Student: What is the target?

Tutor: An anti-sigma factor antagonist, or possibly one domain of it. The binder is an 81-residue minibinder.

Student: The target sequence is MSQGPRRLLRLETVDGVTVVSFVDTKIVTEEQIQEVGEQLYSLVEDEGHKSLLLNFGNVQYLSSAALGKLINLKKKVAAVKGKLKLCCIHPDLLEVFRITRLDQVFEIYPEEQTALDKF
The starting binder is NSLEEVAEYIADEIYEALKDYEFDDEELEKIMEYLKNDLIIYAEQFKNDDEEAIEAAISAVKEFVDYLIEIVKEDEEEEEQ

Structure prediction before any mutation:
């Protein structure tokens, strides 16, 4: 597909795990949020990835709507009996996960390799 | 009625929805501050105090609040075991 939307994710495969990084440092606009959600869902629904590690090292802020997309991603990964882990979340953003209790919903690791070791 | 006044009004509604769950006062204050700022940022993308844009922002925030309530309800049920 050569059509319009810009690529918002970077992908790498490490030992059978799809490692996803984000191009933008802030995911806040409605366009970004919809596009990121669609690209993430396609990895599972269209491309068949079942082991996903999301690396947030470049991300400084996520809106509540973007967090909702991650929650839905978790449900989609669970539906195919896959694995979803997060890593490299900056302290300010990790506090958002803590106050919204999403740190209890997601498996979050401080570093990428630590998360990879647990797949 | 500025966008900030709408955000404060919605923040009060969110507080009423969450106050009966097991958030301590500091947690709740931080959640309210995050969601209020998020609503303002989201709505500003549409500009000009467009009522439809404000409603879309409110709906997005309320969906997230519903999820928070669901998570907290599950935690409370587990702790009662």
């Amino acid at each position: 597909m050569s059509q319009g939307p810009r690529r918002l994710l970077r992908l790498e495969t490490v030992d059978g795990v799809t490692v996803v990084s984000f191009v933008d440092t802030k995911i806040v606009t409605e366009e970004q949020i919809q596009e990121v959600g669609e690209q993430l869902y396609s990895l599972v629904e269209d491309e068949g990835h079942k082991s996903l590690l999301l690396n947030f090292g470049n991300v400084q802020y996520l809106s509540s709507a973007a967090l909702g997309k991650l929650i839905n991603l978790k449900k989609k990964v669970a539906a195919v009996k896959g694995k979803l882990k997060l890593c490299c979340i900056h302290p300010d953003l990790l506090e958002v996960f803590r106050i919204t209790r999403l740190d209890q919903v997601f498996e979050i690791y401080p570093e990428e390799q630590t998360a990879l070791d647990k797949f | 009625n500025s966008l900030e006044e709408v955000a404060e009004y919605i923040a009060d509604e969110i507080y009423e929805a969450l106050k009966d769950y097991e958030f301590d006062d500091e947690e709740l204050e931080k959640i309210m501050e995050y969601l209020k700022n998020d609503l303002i940022i989201y709505a500003e993308q549409f500009k000009n105090d467009d009522e439809e844009a404000i409603e879309a922002a409110i709906s997005a925030v309320k969906e997230f609040v519903d999820y928070l309530i669901e998570i907290v309800k599950e935690d409370e049920e587990e702790e009662e075991q």
Where do they meet?

Tutor: The binder's second and third helices lie against a largely helical target surface. It includes nonpolar L67, I71, V96, I99 and L102, a loop from Y61 to S63, and charged E30, E95 and R101. All structures and outcomes here are computed, with no measured affinities behind them. Each variant makes replacements in the baseline, the best binder so far.

Student: Is the variant with D38->S and F64->Y worse at binding than the baseline?

Tutor: Yes, it is predicted to be far worse. Binder D38 hydrogen-bonds to target Y61 and S64, while binder F64 sits against target S64, L67, T100 and L102. Serine may be too short, or tyrosine's hydroxyl awkward in that mostly nonpolar patch, but the variant has no reliable placement to show which.

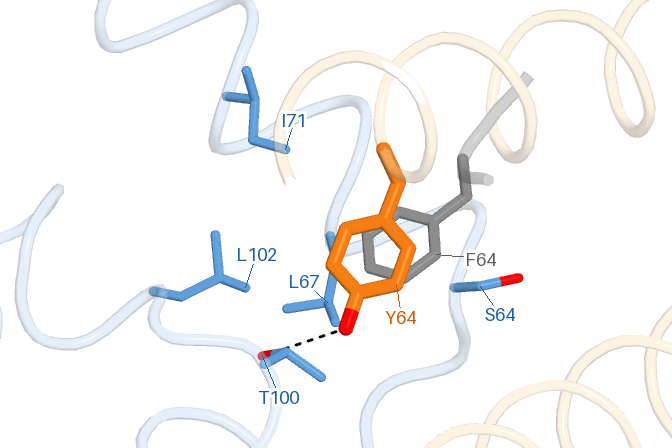
F64->Y near target S64, L67, T100 and L102, with the old side chain gray, the new one orange and target residues blue. Dashes in these pictures mark polar contacts in a single prediction; the discussion ignores those that don't recur across predictions.

Student: Up, down or flat: how do F23->Y and Y42->R affect binding?

Tutor: Up, in the prediction. Either ring at binder position 23 rests on target R101. Binder Y42 only leans on target E30, whereas arginine forms a salt bridge with it, a plausible source of the gain. Both replacements enter the baseline.

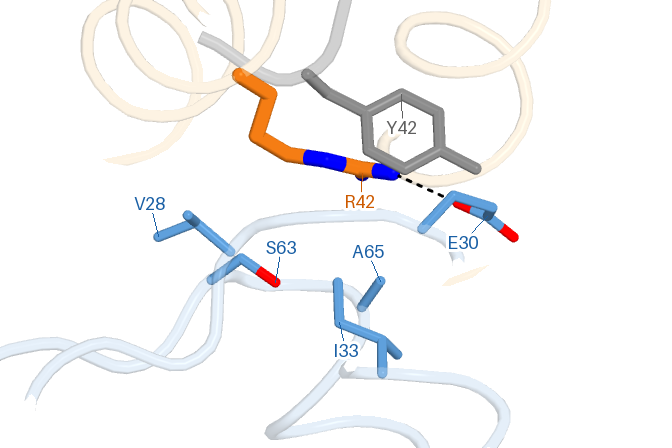
Y42->R with target E30, I33 and S63.

Student: Are Y34->Q, D38->E and E70->D harmful or helpful?

Tutor: Very harmful, the prediction says. In the baseline, binder Y34 lies against target Y61, S64, L67 and V96 and hydrogen-bonds to the backbone of L62 and S64. Binder E70 pairs with target K75. The variant cannot be placed with confidence; losing the ring while lengthening the neighboring acid may disrupt that cluster.

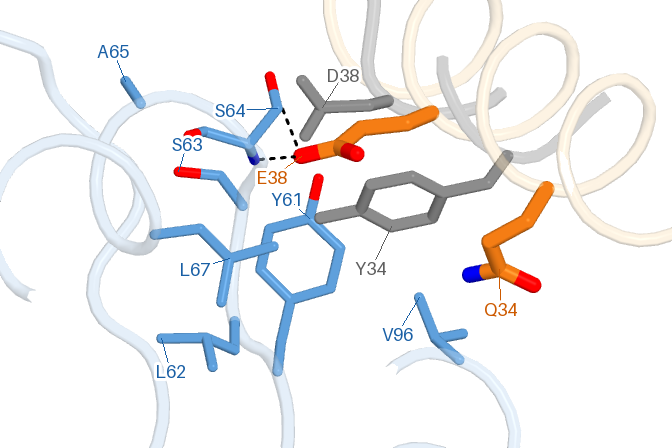
D38->E and Y34->Q with target Y61, L62, S64 and V96.

Student: I'm worried Y34->F with I71->N might wreck binding. Should I be?

Tutor: Yes, binding is predicted to worsen. Phenylalanine keeps the ring contacts but has no hydroxyl to bond with the target backbone. Binder I71 rests on target V105, which asparagine only grazes. Neither loss can be blamed separately.

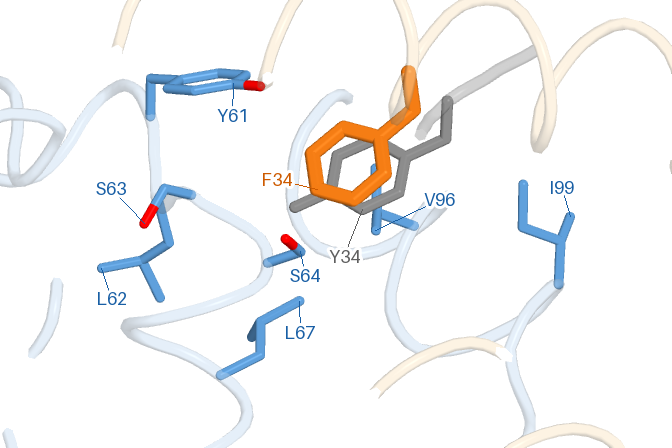
Y34->F with target Y61, L62, S64 and V96.

Student: Should I expect K30->E, D38->I and Y67->L to boost binding?

Tutor: No, expect a steep decline. Binder K30 touches target I99 near R98, and binder Y67 covers target G68 and I71. No dependable arrangement emerges for the variant. Isoleucine cannot make D38's side-chain hydrogen bonds, and every variant replacing D38 fares badly, though always with other replacements.

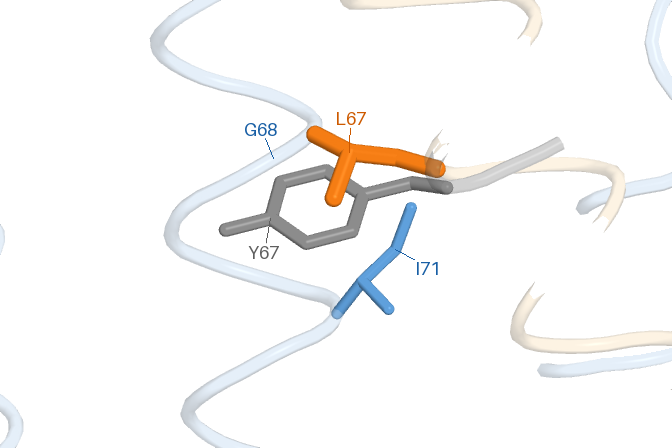
Y67->L with target G68 and I71.

Student: What do Y23->Q and F64->Q do to the strength of the complex?

Tutor: They weaken it, as modelled. Binder Q23 leaves target R101, and binder Q64 keeps target S64 but loses L67, T100 and L102. Nearby salt bridges rearrange too. Polar glutamine is probably a poor substitute for a broad ring at one or both positions.

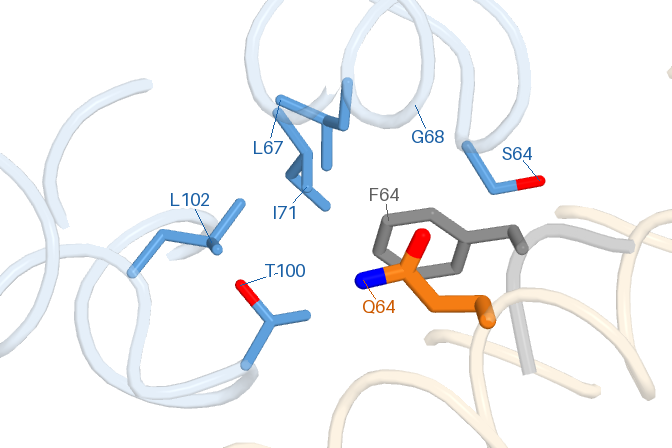
F64->Q with target S64, L67, T100 and L102.

Student: Is the variant with A60->E and D75->R a worse binder?

Tutor: No, it is predicted to be better, and both are kept. Binder R75 reaches target Q104, where aspartate has no lasting contact. Binder E60 meets target A65 more fully than alanine does, though it brings negative charge near target E30. The added contact may outweigh that repulsion.

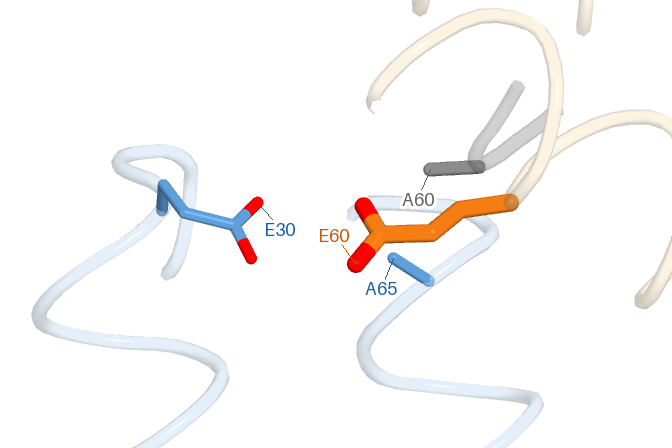
A60->E with target E30 and A65.

Student: Up, down or flat for Y34->M?

Tutor: Down, by prediction. Methionine only brushes target S64, V96 and T100, giving up the ring's packing and the backbone hydrogen bonds. This lone replacement suggests that a flexible nonpolar chain cannot fill the space as a ring does.

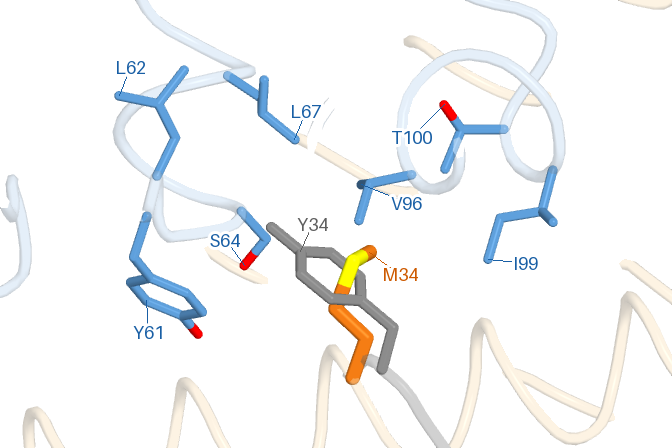
Y34->M with target Y61, S64, V96 and T100.

Student: Is Y67->M harmful or helpful?

Tutor: Helpful, apparently, in the computed complex, so it joins the baseline. Methionine still covers target G68 and I71, though tyrosine's hydrogen bond to target N72 disappears. Binder I31 gains target T100, while binder F64 loses target I71. Flexibility may let the helices settle better, but the contacts give no clear explanation.

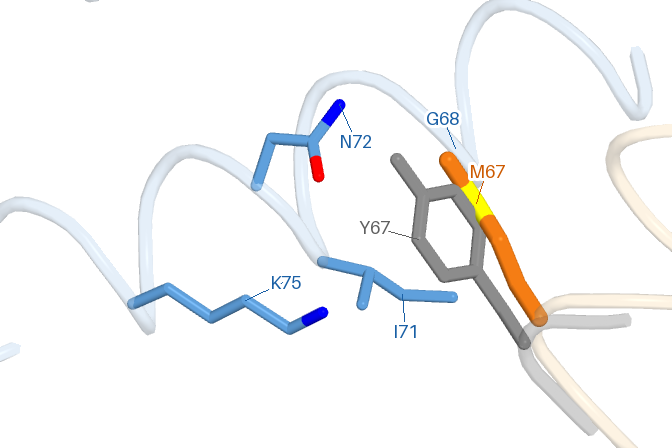
Y67->M with target G68, I71 and N72.

Student: Should I worry about Y23->F with Y34->F?

Tutor: Yes, predicted binding worsens. Both rings lose their hydroxyls. Binder F34 keeps its packing without the backbone bonds. Binder F23 stays on target R101 but loses target T100, as does binder I31, so the cost could lie around T100.

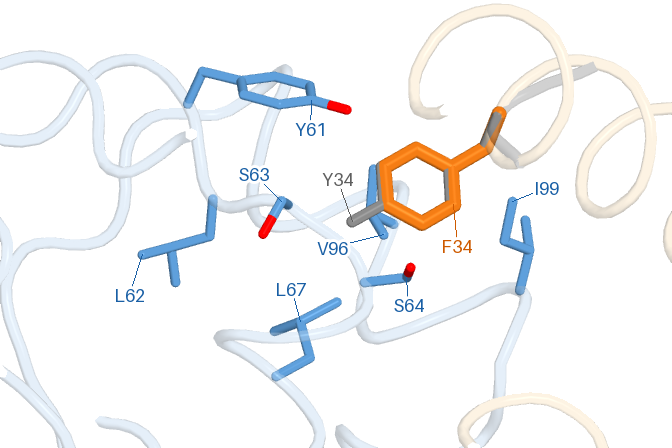
Y34->F with target L62, S64, L67 and V96.

Student: Should I expect a boost from Y34->L and I41->Q?

Tutor: No, expect a large decline. Leucine makes only glancing contact with target V96 and T100, and glutamine abandons binder I41's contacts with target V28 and Y61. Binder D38 also loses its hydrogen bond to target Y61. Stripping support from that target ring probably contributes.

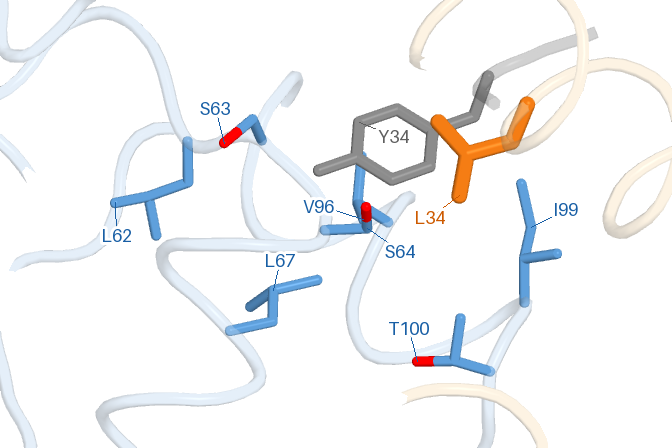
Y34->L with target S64, L67, V96 and T100.

Student: What do E22->G, A56->H and I71->N do to the complex?

Tutor: They are predicted to strengthen it, and all are kept. Binder position 22 bonds to target R101 through its backbone, which glycine preserves. Binder H56 adds a hydrogen bond to target E30, out of alanine's reach, and binder D38 gains one to target S63. Binder N71 now sits against target V105, so asparagine can fit here. The new bonds may explain the gain.

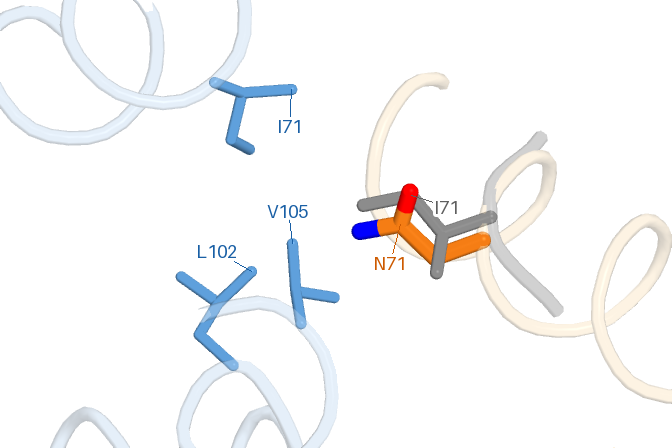
I71->N with target I71, L102 and V105.

Student: Is the variant with A57->I and V61->I worse?

Tutor: No, its predicted binding is better, making it the baseline. The contacts don't explain why: binder position 57 stays clear of the target, position 61 still just skims target S64, and binder D38 loses its bond to target S63. Larger side chains might improve the binder's own packing.

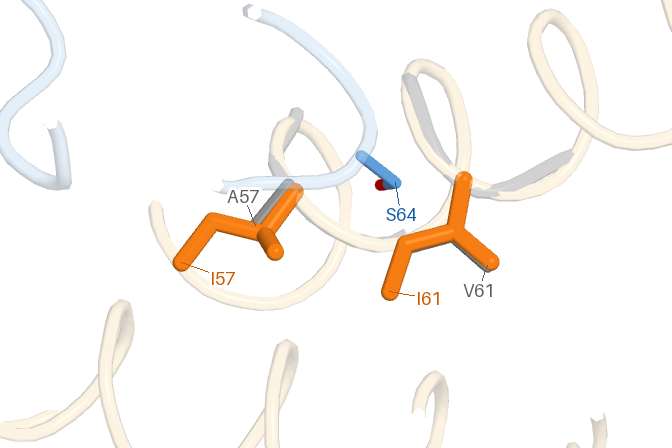
V61->I and A57->I with target S64.

Student: Up, down or flat for Y34->F alone?

Tutor: Flat, as computed, so the baseline stands. The ring still meets target Y61, S64, L67 and V96 without the backbone bonds, and binder E70 gains a salt bridge to target K75. In this baseline the ring seems to matter more than the hydroxyl. The earlier declines with F34 may reflect its companion replacements or different baselines.

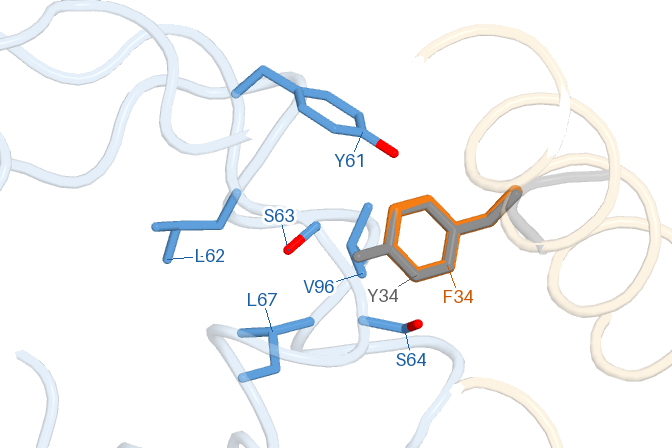
Y34->F with target Y61, S64, L67 and V96.

Student: Are E26->M and F64->H harmful or helpful?

Tutor: Strongly harmful, by prediction. Neither residue at binder position 26 engages the target. Histidine gains a hydrogen bond to the backbone of target S64 but loses T100 and L102, and binder Y23 and I31 also let go of target T100. A smaller, polar ring seems unable to hold this patch together.

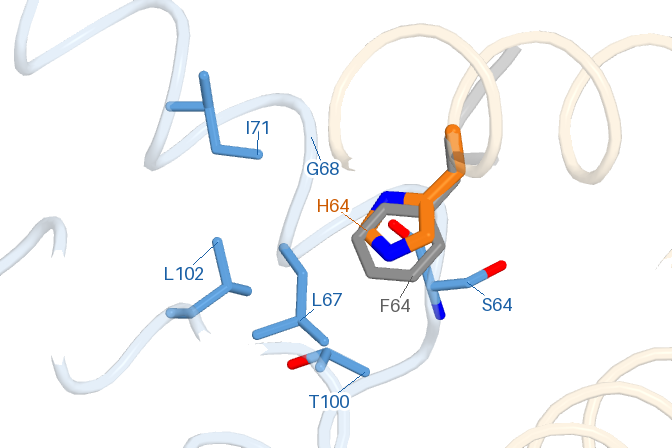
F64->H with target S64, L67, T100 and L102.

Student: I'm worried about Y34->F with F46->E. Should I be?

Tutor: No, predicted binding stays about the same, and neither is kept. Binder F34 again retains the ring contacts, and binder position 46 lies in a loop with no sustained target contact either way.

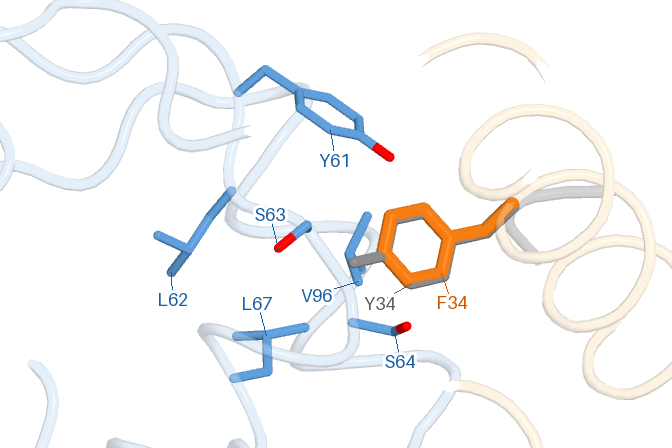
Y34->F with target Y61, L62, S64 and L67.

Student: Should I expect Y34->F with N37->Y to boost binding?

Tutor: No, expect essentially no change, so the baseline stays. Binder F34 behaves as before. Binder Y37 settles against target Y61, which asparagine scarcely reaches, but that extra contact brings no evident gain.

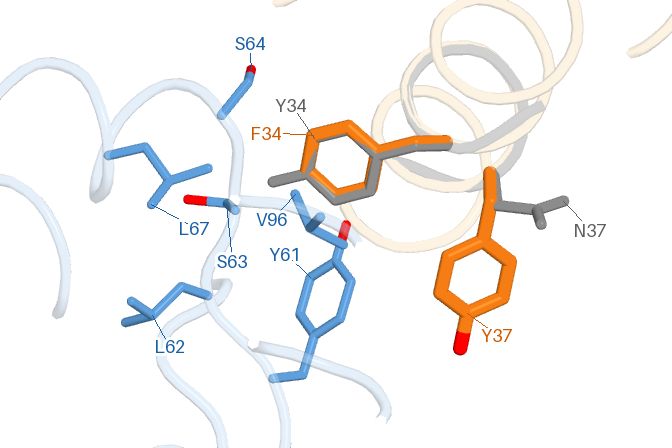
Y34->F and N37->Y with target Y61, S64 and V96.

Student: Which design is best overall?

Tutor: The one carrying E22->G, F23->Y, Y42->R, A56->H, A57->I, A60->E, V61->I, Y67->M, I71->N and D75->R. It is predicted to bind far better than the start, with a confidently modelled interface.

Its sequence is NSLEEVAEYIADEIYEALKDYGYDDEELEKIMEYLKNDLIIRAEQFKNDDEEAIEHIISEIKEFVDMLIENVKEREEEEEQ

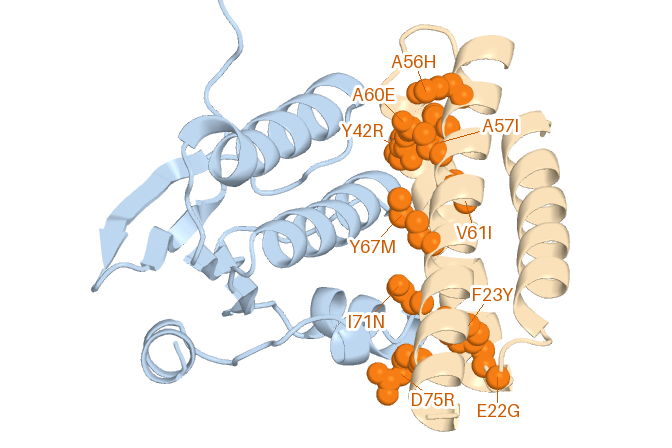
The whole final complex, with the target pale blue, the binder pale orange and side chains that differ from the start as orange spheres.

Student: So what does this target want from a binder?

Tutor: The predictions favor two aromatic anchors: tyrosine or phenylalanine at binder position 34, against target Y61, L67 and V96, and phenylalanine at 64, against target L67, T100 and L102. Beside them, they favor D38 bonding to target Y61 and S64, nonpolar I41 on target V28 and Y61, and flexible M67 over target G68 and I71.

Around the edge, the favored design sets Y23 and E27 against target R101, R42 and H56 toward acidic target E30, and R75 on target Q104, though none is tested alone. The predictions argue against nonaromatic residues at 34 and, less firmly since other replacements accompany them, against more polar residues at 64 or replacing D38.